Q: The target is the electron transfer flavoprotein beta subunit from Actinomycetota: MRIIVPLKAVPDLVEEIELTDDGTDIDREYLKFVLNEWDDQALEEALLIKDAGDAEVVAVALADDPDIEQALYTAIAKGADGAVKLDRSTDGDAPADTHTRAAVFAAYLKDNPADLVITGVQAPDDLDGQLPPALAAHLGAPHASVVVSVEPADGKVRVRQEFSGGRAADLEMTLPAVVGLQASRQTPRYAPVSKVRAAQQAGGLTDVAVASGDGPPALTVRRIYAPESASHAEMLTGDEDEVADKIIELLRGRGLIKE

The starting nanobody, numbered sequentially along its chain, is: QVQLQESGGGLVQAGGSLRLSCAASGRIDSRYAMGWFRQAPGKEREFVAAVLLRSGFTYNADSVKGRFTISRDNAKNTVSLQMNSLKPEDTAVYYCAAGDSAKGPLGDYEYWGQGTQVTVSS

A model of the two together, with the target as the first chain:
Amino acid sequence: MRIIVPLKAVPDLVEEIELTDDGTDIDREYLKFVLNEWDDQALEEALLIKDAGDAEVVAVALADDPDIEQALYTAIAKGADGAVKLDRSTDGDAPADTHTRAAVFAAYLKDNPADLVITGVQAPDDLDGQLPPALAAHLGAPHASVVVSVEPADGKVRVRQEFSGGRAADLEMTLPAVVGLQASRQTPRYAPVSKVRAAQQAGGLTDVAVASGDGPPALTVRRIYAPESASHAEMLTGDEDEVADKIIELLRGRGLIKE
Amino acid sequence: QVQLQESGGGLVQAGGSLRLSCAASGRIDSRYAMGWFRQAPGKEREFVAAVLLRSGFTYNADSVKGRFTISRDNAKNTVSLQMNSLKPEDTAVYYCAAGDSAKGPLGDYEYWGQGTQVTVSS
């Protein structure tokens, strides 16, 4: 079976993010970009399915994502069979929104069918969770998001969804299907530096031209701003009994303890 | 038990073309890669090109990208290397190899041919 894993490069969230002067975007000049953590989970789940059976795994990404080649070489080093860069012929150079990404991946998949598409459930820079359902809609395929278990068998796939409040669902879908993965059943494997270098030296990336998508963008960012912080450390002063009393008073004021 | 037999080596002038073929005897697992390595005198063996037998993905070293094309003929159980725009530095013994790609497409190659000489004169 063929499994496709869409990858996205996202800003490294451990760095301070600055805004453009007009406040409509982040300033990318000095940002480091890394693989989206949910996509790394999706890749690991696909590789576990390959390890257990007769599957091949292809990582696919937009060529205009920042620093995406390193993520694709890393996917090869982890055991992906191939890595594909999609050239969407962009003129304007705004980053693709999730709607555009789904359309571009769907255009690739029409010419390169997969049995299963495993995506990350979301990305930290958009938090919209729309890629799995949007991609499935373009393909006319069933989908399930918030998935934590993926088990293909006999032209079908069994998945477990986990929701807030401890609720879960077990589903069965006919292949081809799209899965939005919340967590792989194990921590993503590490790629040895020597294997990443070997993948780079072997020129392992495939370039494919695809349509950039139709029409104007579905979304326009009007403003980005840092939310005002509602919390900060409060310094408590006094002797041990006074500090203890102040701590008890704070806990009572927030409803965290009873008399 | 797989045996690999190379053919198509020889002498060619710089700028010329040559086509290497590798025939596999016996059954090769579909999760294997087949490829080409080369070794010039006094140098270590280096990767040239590979194809994954299940997926059809190909890999080419940067030094030969755009000049060499690897292809597979499943019906004849052969892998070919079309070498164009040959340079004197391409002179080497070329080895066909096959290896398990389960942990990556550039995994350990366990089956090797005896090699075929390619010589590019200036």
């Amino acid at each position: 079976m063929r499994i496709i894993v869409p990858l996205k490069a996202v800003p490294d969230l451990v760095e301070e993010i600055e805004l453009t002067d007009d406040g409509t975007d982040i300033d990318r000049e000095y940002l480091k970009f890394v693989l989206n953590e949910w996509d790394d989970q999706a890749l690991e789940e696909a590789l576990l399915i390959k390890d257990a059976g007769d599957a091949e795994v292809v990582a696919v990404a937009l060529a205009d994502d920042p620093d995406i080649e390193q993520a694709l070489y890393t996917a090869i080093a982890k055991g992906a069979d191939g890595a594909v860069k999609l050239d969407r012929s962009t003129d304007g150079d705004a980053p693709a929104d999730t709607h555009t990404r789904a359309a571009v991946f769907a255009a690739y998949l029409k010419d390169n069918p997969a049995d299963l598409v495993i995506t990350g459930v979301q990305a930290p820079d958009d938090l919209d969770g729309q890629l799995p359902p949007a991609l499935a809609a373009h393909l006319g395929a069933p989908h399930a998001s918030v998935v934590v278990s993926v088990e293909p068998a006999d032209g079908k796939v069994r998945v477990r969804q986990e929701f807030s409040g401890g609720r879960a669902a077990d589903l069965e879908m006919t292949l081809p299907a799209v899965v939005g993965l919340q967590a792989s059943r194990q921590t993503p494997r590490y790629a040895p530096v020597s294997k990443v270098r070997a993948a780079q030296q072997a020129g392992g990336l495939t370039d494919v031209a695809v349509a950039s998508g139709d029409g104007p963008p579905a979304l326009t960012v009007r403003r980005i701003y840092a939310p005002e912080s509602a919390s900060h450390a409060e310094m408590l002063t006094g002797d041990e009994d006074e500090v203890a009393d102040k701590i008890i008073e704070l806990l009572r004021g927030r409803g965290l303890i009873k008399e | 038990q797989v045996q690999l037999q190379e053919s198509g080596g020889g002498l060619v002038q710089a700028g010329g073309s040559l086509r290497l073929s590798c025939a596999a005897s016996g059954r090769i697992d579909s999760r294997y890669a087949m490829g080409w390595f080369r070794q010039a005198p006094g140098k270590e063996r280096e990767f040239v090109a590979a194809v994954l037998l299940r997926s059809g993905f190909t890999y080419n070293a940067d030094s030969v990208k755009g000049r060499f094309t690897i292809s597979r003929d499943n019906a004849k159980n052969t892998v070919s290397l079309q070498m164009n725009s040959l340079k004197p530095e391409d002179t080497a013994v070329y080895y066909c190899a096959a290896g398990d790609s389960a942990k990556g497409p550039l995994g350990d190659y366990e089956y090797w041919g005896q090699g075929t000489q390619v010589t590019v004169s200036s």

A: Every binding outcome here rests on an assessment of predicted structures, with neither structures nor outcomes measured.

Q: The first trial mutates the nanobody with R31P, L52T and S101G. L52 rests against target D81, S101 grazes target K50, and R31 has no steady partner. What happens?

A: Predicted affinity rises, and this becomes the template for further mutations. T52 still meets target D81, P31 stays uninvolved, and the G101 backbone hydrogen-bonds to target K50. Binder R54 and S55 engage target E56, while contacts with target K195 and A198 weaken or vanish. Glycine's flexibility may help CDR3 settle, but this trial cannot apportion credit.

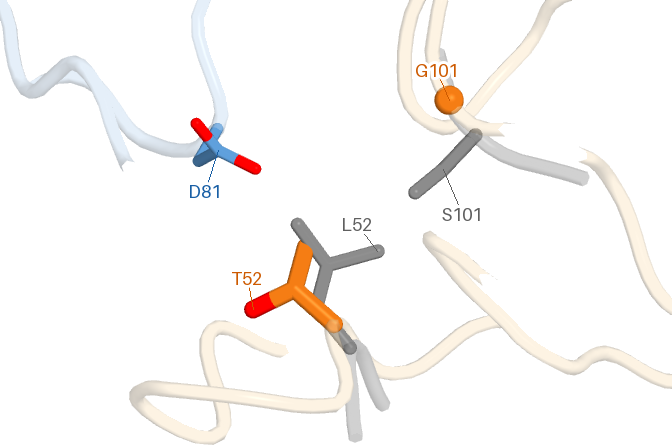
S101G and L52T with target D81, showing old side chains in gray, new ones in orange and target residues in blue. The close-ups each come from a single predicted structure, whose polar contacts are dashed; a bond that most other predictions lack is treated as absent in the text.

Q: In CDR2, S55 hydrogen-bonds to target E56 through both backbone and side chain. What about S55T?

A: It is predicted to be very damaging. No reliable binding arrangement emerges. Threonine keeps the hydroxyl, so its extra methyl probably crowds the site or distorts the turn.

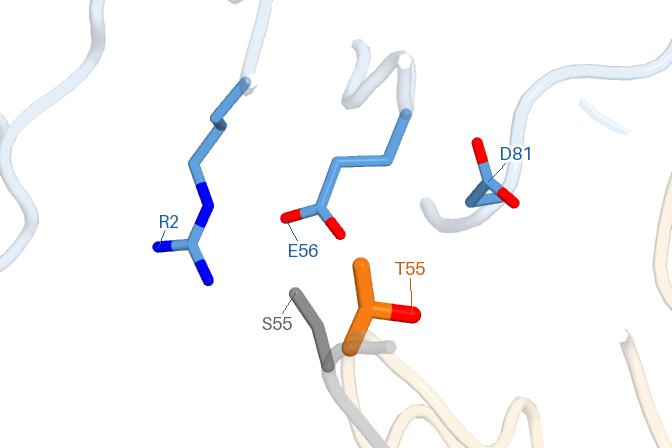
S55T with target R2, E56 and D81.

Q: Suppose S55T comes with T52L, beside target D81, and K103E, where lysine brushes target A77, G79 and K195?

A: Predicted affinity falls sharply. The nanobody has no convincing placement. S55T could suffice to explain that, so K103E cannot be judged.

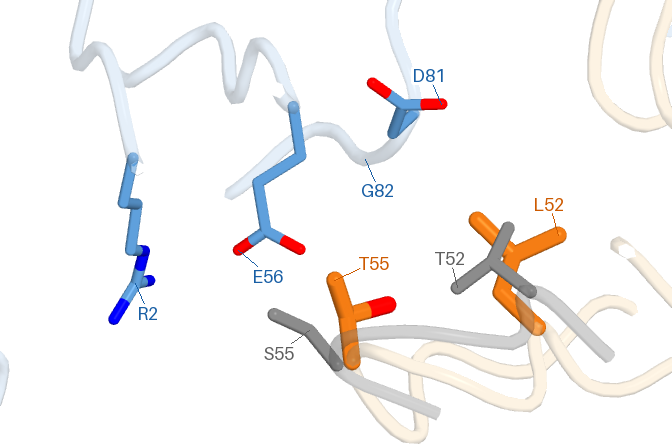
S55T and T52L with target R2, E56, D81 and G82.

Q: And T52L alone, restoring leucine against target D81?

A: The predicted effect is strongly negative, leaving the pose uncertain. Small, polar threonine plausibly suits the aspartate better. The starting design does dock with leucine, so the penalty may depend on the other mutations.

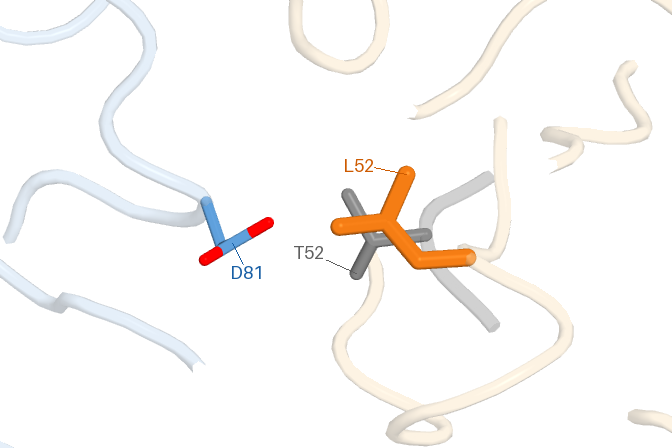
T52L with target D81.

Q: Y32 in CDR1 lightly touches target K50 and D81. How does Y32I fare?

A: It is predicted to be helpful and joins the template. I32 makes the same faint contacts, and binder F47 loses its packing against target A202. The contacts do not explain the gain.

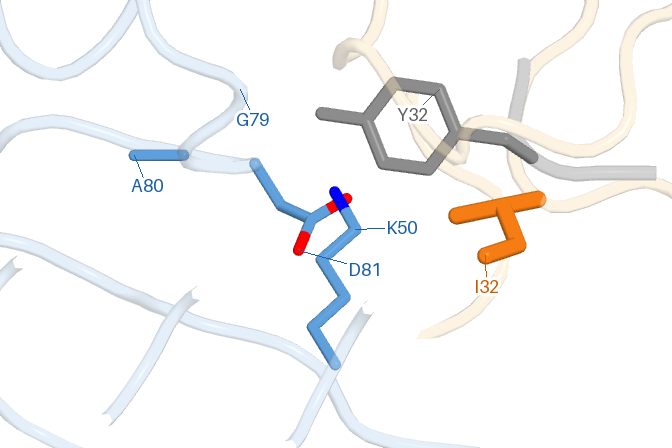
Y32I with target K50, G79, A80 and D81.

Q: Next come A102S and K103G in CDR3. A102 skims target K50 and D51, and K103 skims target G79 and K195. What is the result?

A: The pair is predicted to be advantageous, and both enter the template. S102 keeps the same neighbors, while G103 brushes target I76 and G79. Serine may suit the charged surroundings, or removing lysine may ease repulsion from target K195, but neither mutation is isolated.

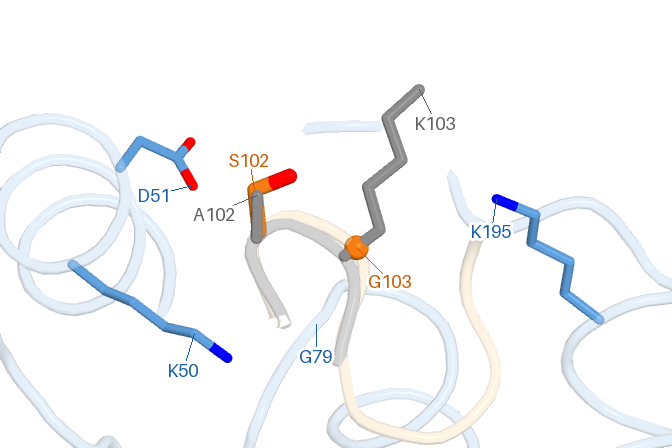
K103G and A102S with target K50, D51, G79 and K195.

Q: What of T58S with G104Y? T58 just reaches target G204, and G104 grazes target K50, G79 and A80.

A: Predicted affinity falls steeply, so the template stays. S58 keeps its light contact. Y104 lies against target I76, A77 and K195, hydrogen-bonding to that lysine's backbone, and binder D108 gains a salt bridge to the same lysine. The backbone bond to target K50 shifts from G101 to G103, suggesting a loop rearrangement that costs more than the new contacts repay.

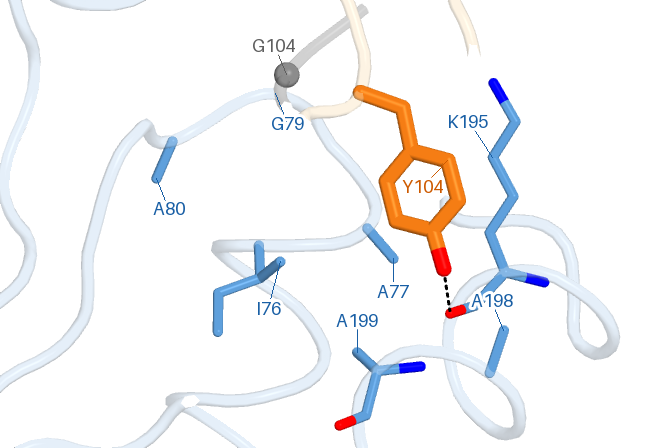
G104Y with target I76, A77, G79, A80 and K195.

Q: Now S30D, F57K and S102R. F57 sits on target V58, G82 and V84; S30 grazes target D54, and S102 target K50 and D51. What follows?

A: Together they are predicted to be severely harmful. No dependable complex forms. Putting a charge on phenylalanine's hydrophobic patch is a likely cause, though the other mutations may contribute.

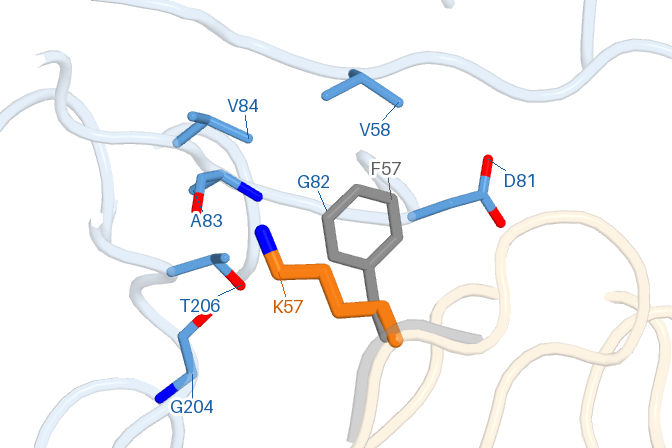
F57K, overlaid on the template's pose, with target V58, G82 and V84.

Q: How about G101E, S102T and G103H? G101 bonds to target K50, S102 skims target K50 and D51, and G103 skims target I76 and G79.

A: The predicted effect is large and negative. E101 keeps the backbone bond but brings its charge near target D81, while T102 and H103 touch only lightly. Binder T52 loses its packing with target D81, and binder R54 loses its hold on target M1 and E56. Repulsion may be unsettling CDR2.

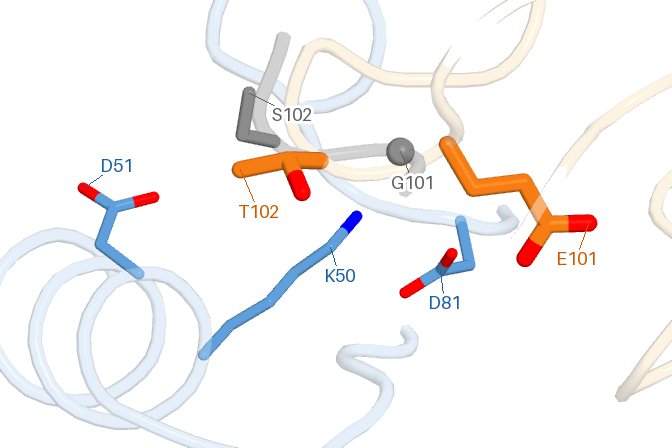
G101E and S102T with target K50, D51 and D81.

Q: L106 nestles against target I76, A199 and A202, and F57 covers target V58, G82 and V84. What do F57L and L106Y do?

A: Predicted affinity falls a long way, with no trustworthy pose. Leucine may cover the strand surface less well than a flat ring, and tyrosine may be too bulky against the helices.

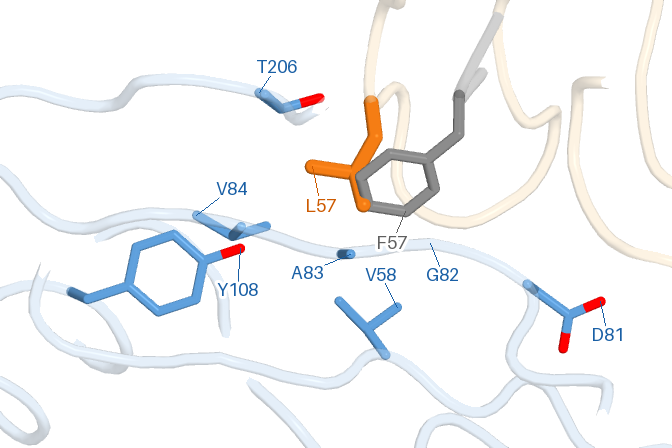
F57L with target V58, G82, V84 and T206.

Q: And L106F at that helical patch, with S102Y beside target K50 and D51?

A: This pair is predicted to be highly damaging. The nanobody's position is unresolved. Either ring could crowd CDR3, so a size limit at 106 remains an inference.

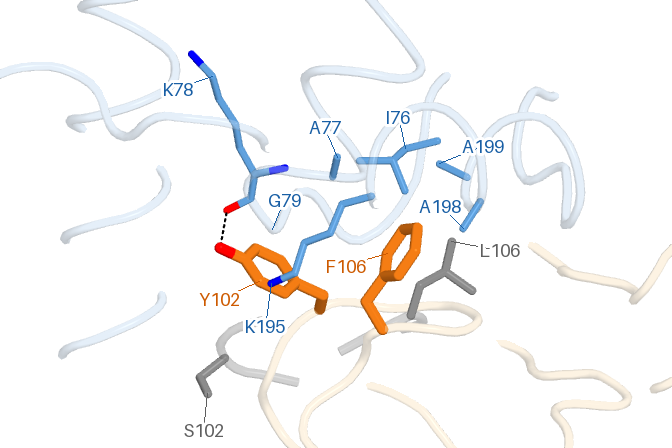
L106F and S102Y with target I76, G79, K195 and A199.

Q: Another trial combines T52R, Y59F and G103L. Y59 lies against target I76, A202 and G204 and hydrogen-bonds to the backbone of target D81. T52 meets that aspartate, and G103 brushes target I76 and G79. How does it go?

A: The predicted effect is heavily negative, and no clear docking survives. Phenylalanine lacks tyrosine's bonding hydroxyl, while the other mutations add bulk. Any of these could be responsible.

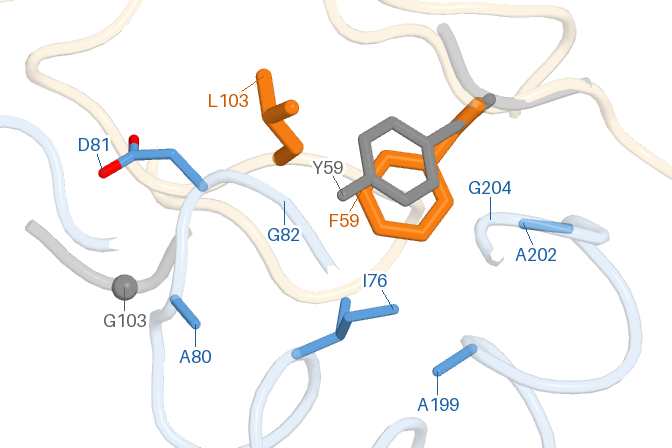
Y59F and G103L, overlaid on the template's pose, with target I76, D81, A202 and G204.

Q: What about F57Y alone, adding a hydroxyl to the ring on target V58, G82 and V84?

A: It is predicted to be very harmful. Yet Y57 keeps that packing and adds a hydrogen bond to target R2, and binder F47 regains target A202. These contacts leave the loss unexplained, though partly burying a hydroxyl might be costly.

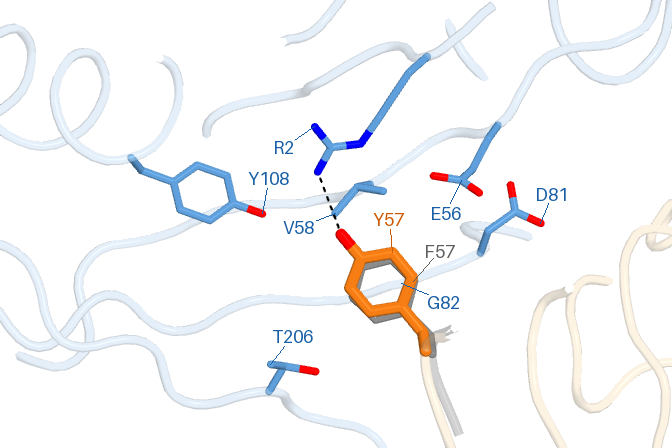
F57Y with target R2, E56, V58 and G82.

Q: Then F57V on the same patch, with S30R near target D54 and S102D near target K50 and D51?

A: Predicted affinity falls drastically. No binding mode stands out. Valine probably cannot span the patch, and D102 may repel target D51, but their effects are entangled with S30R.

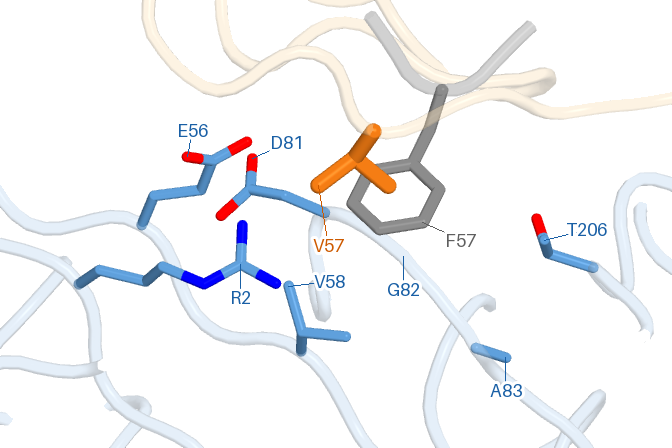
F57V with target R2, E56, V58 and G82.

Q: G104 sits lightly by target K50, G79 and A80. What does G104I do?

A: The predicted effect is negative, though less severe. I104 adds only a faint touch on target D81, and binder G101 loses its bond to target K50. The Y104 variant loses that bond too, suggesting that glycine permits a loop shape larger residues disturb.

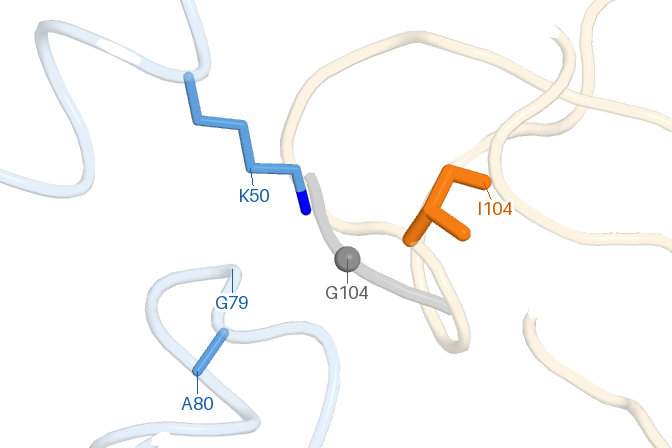
G104I with target K50, G79 and A80.

Q: And I32Y, T52N and S102A? I32 now has no steady partner, T52 rests on target D81, and S102 grazes target K50 and D51.

A: The combination is predicted to be greatly damaging, without a credible pose. Two mutations undo earlier accepted changes, and asparagine may fit less neatly than threonine despite being polar. Their shares cannot be separated.

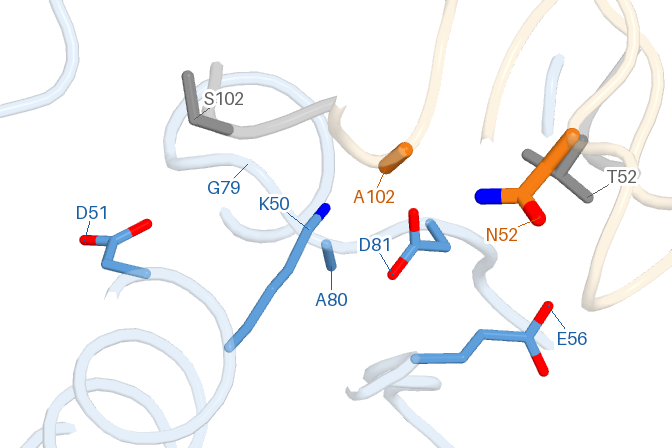
S102A and T52N, overlaid on the template's pose, with target K50, D51, E56 and D81.

Q: Which design comes out best overall?

A: The template from the sixth trial, carrying R31P, Y32I, L52T, S101G, A102S and K103G. Its predicted affinity is far above the start's, with moderate confidence in the modelled interface.

Its sequence is: QVQLQESGGGLVQAGGSLRLSCAASGRIDSPIAMGWFRQAPGKEREFVAAVTLRSGFTYNADSVKGRFTISRDNAKNTVSLQMNSLKPEDTAVYYCAAGDGSGGPLGDYEYWGQGTQVTVSS

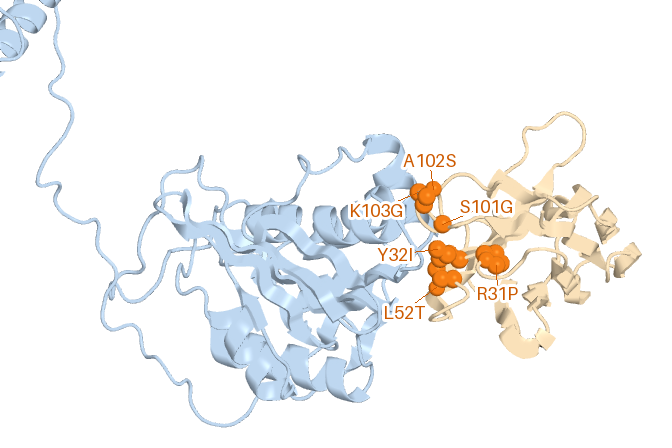
The whole final complex, with the target pale blue, the binder pale orange and side chains that differ from the start as orange spheres.

Q: What does this target want from a binder?

A: The predictions favor a closely fitted CDR2. Small, polar T52 meets target D81, R54 forms a salt bridge with target D54, and unbranched S55 hydrogen-bonds to target E56. F57 lays a nonpolar ring across target V58, G82 and V84, while Y59 combines packing against target I76 and A202 with a bond to the backbone of target D81. Framework residues N60 and D62 add contacts with target A202 and Q201.

In CDR3, they favor glycines at 101, 103 and 104 around a small S102, a backbone bond from G101 to target K50, and aliphatic L106 against the target's helices. Isoleucine is preferred to tyrosine at binder position 32, for unclear reasons.

Single mutations argue against leucine at 52, threonine at 55, tyrosine at 57 and isoleucine at 104. Combined mutations warn more tentatively against an acid near target D81 and rings at binder position 106. Extra contacts alone do not ensure higher predicted affinity.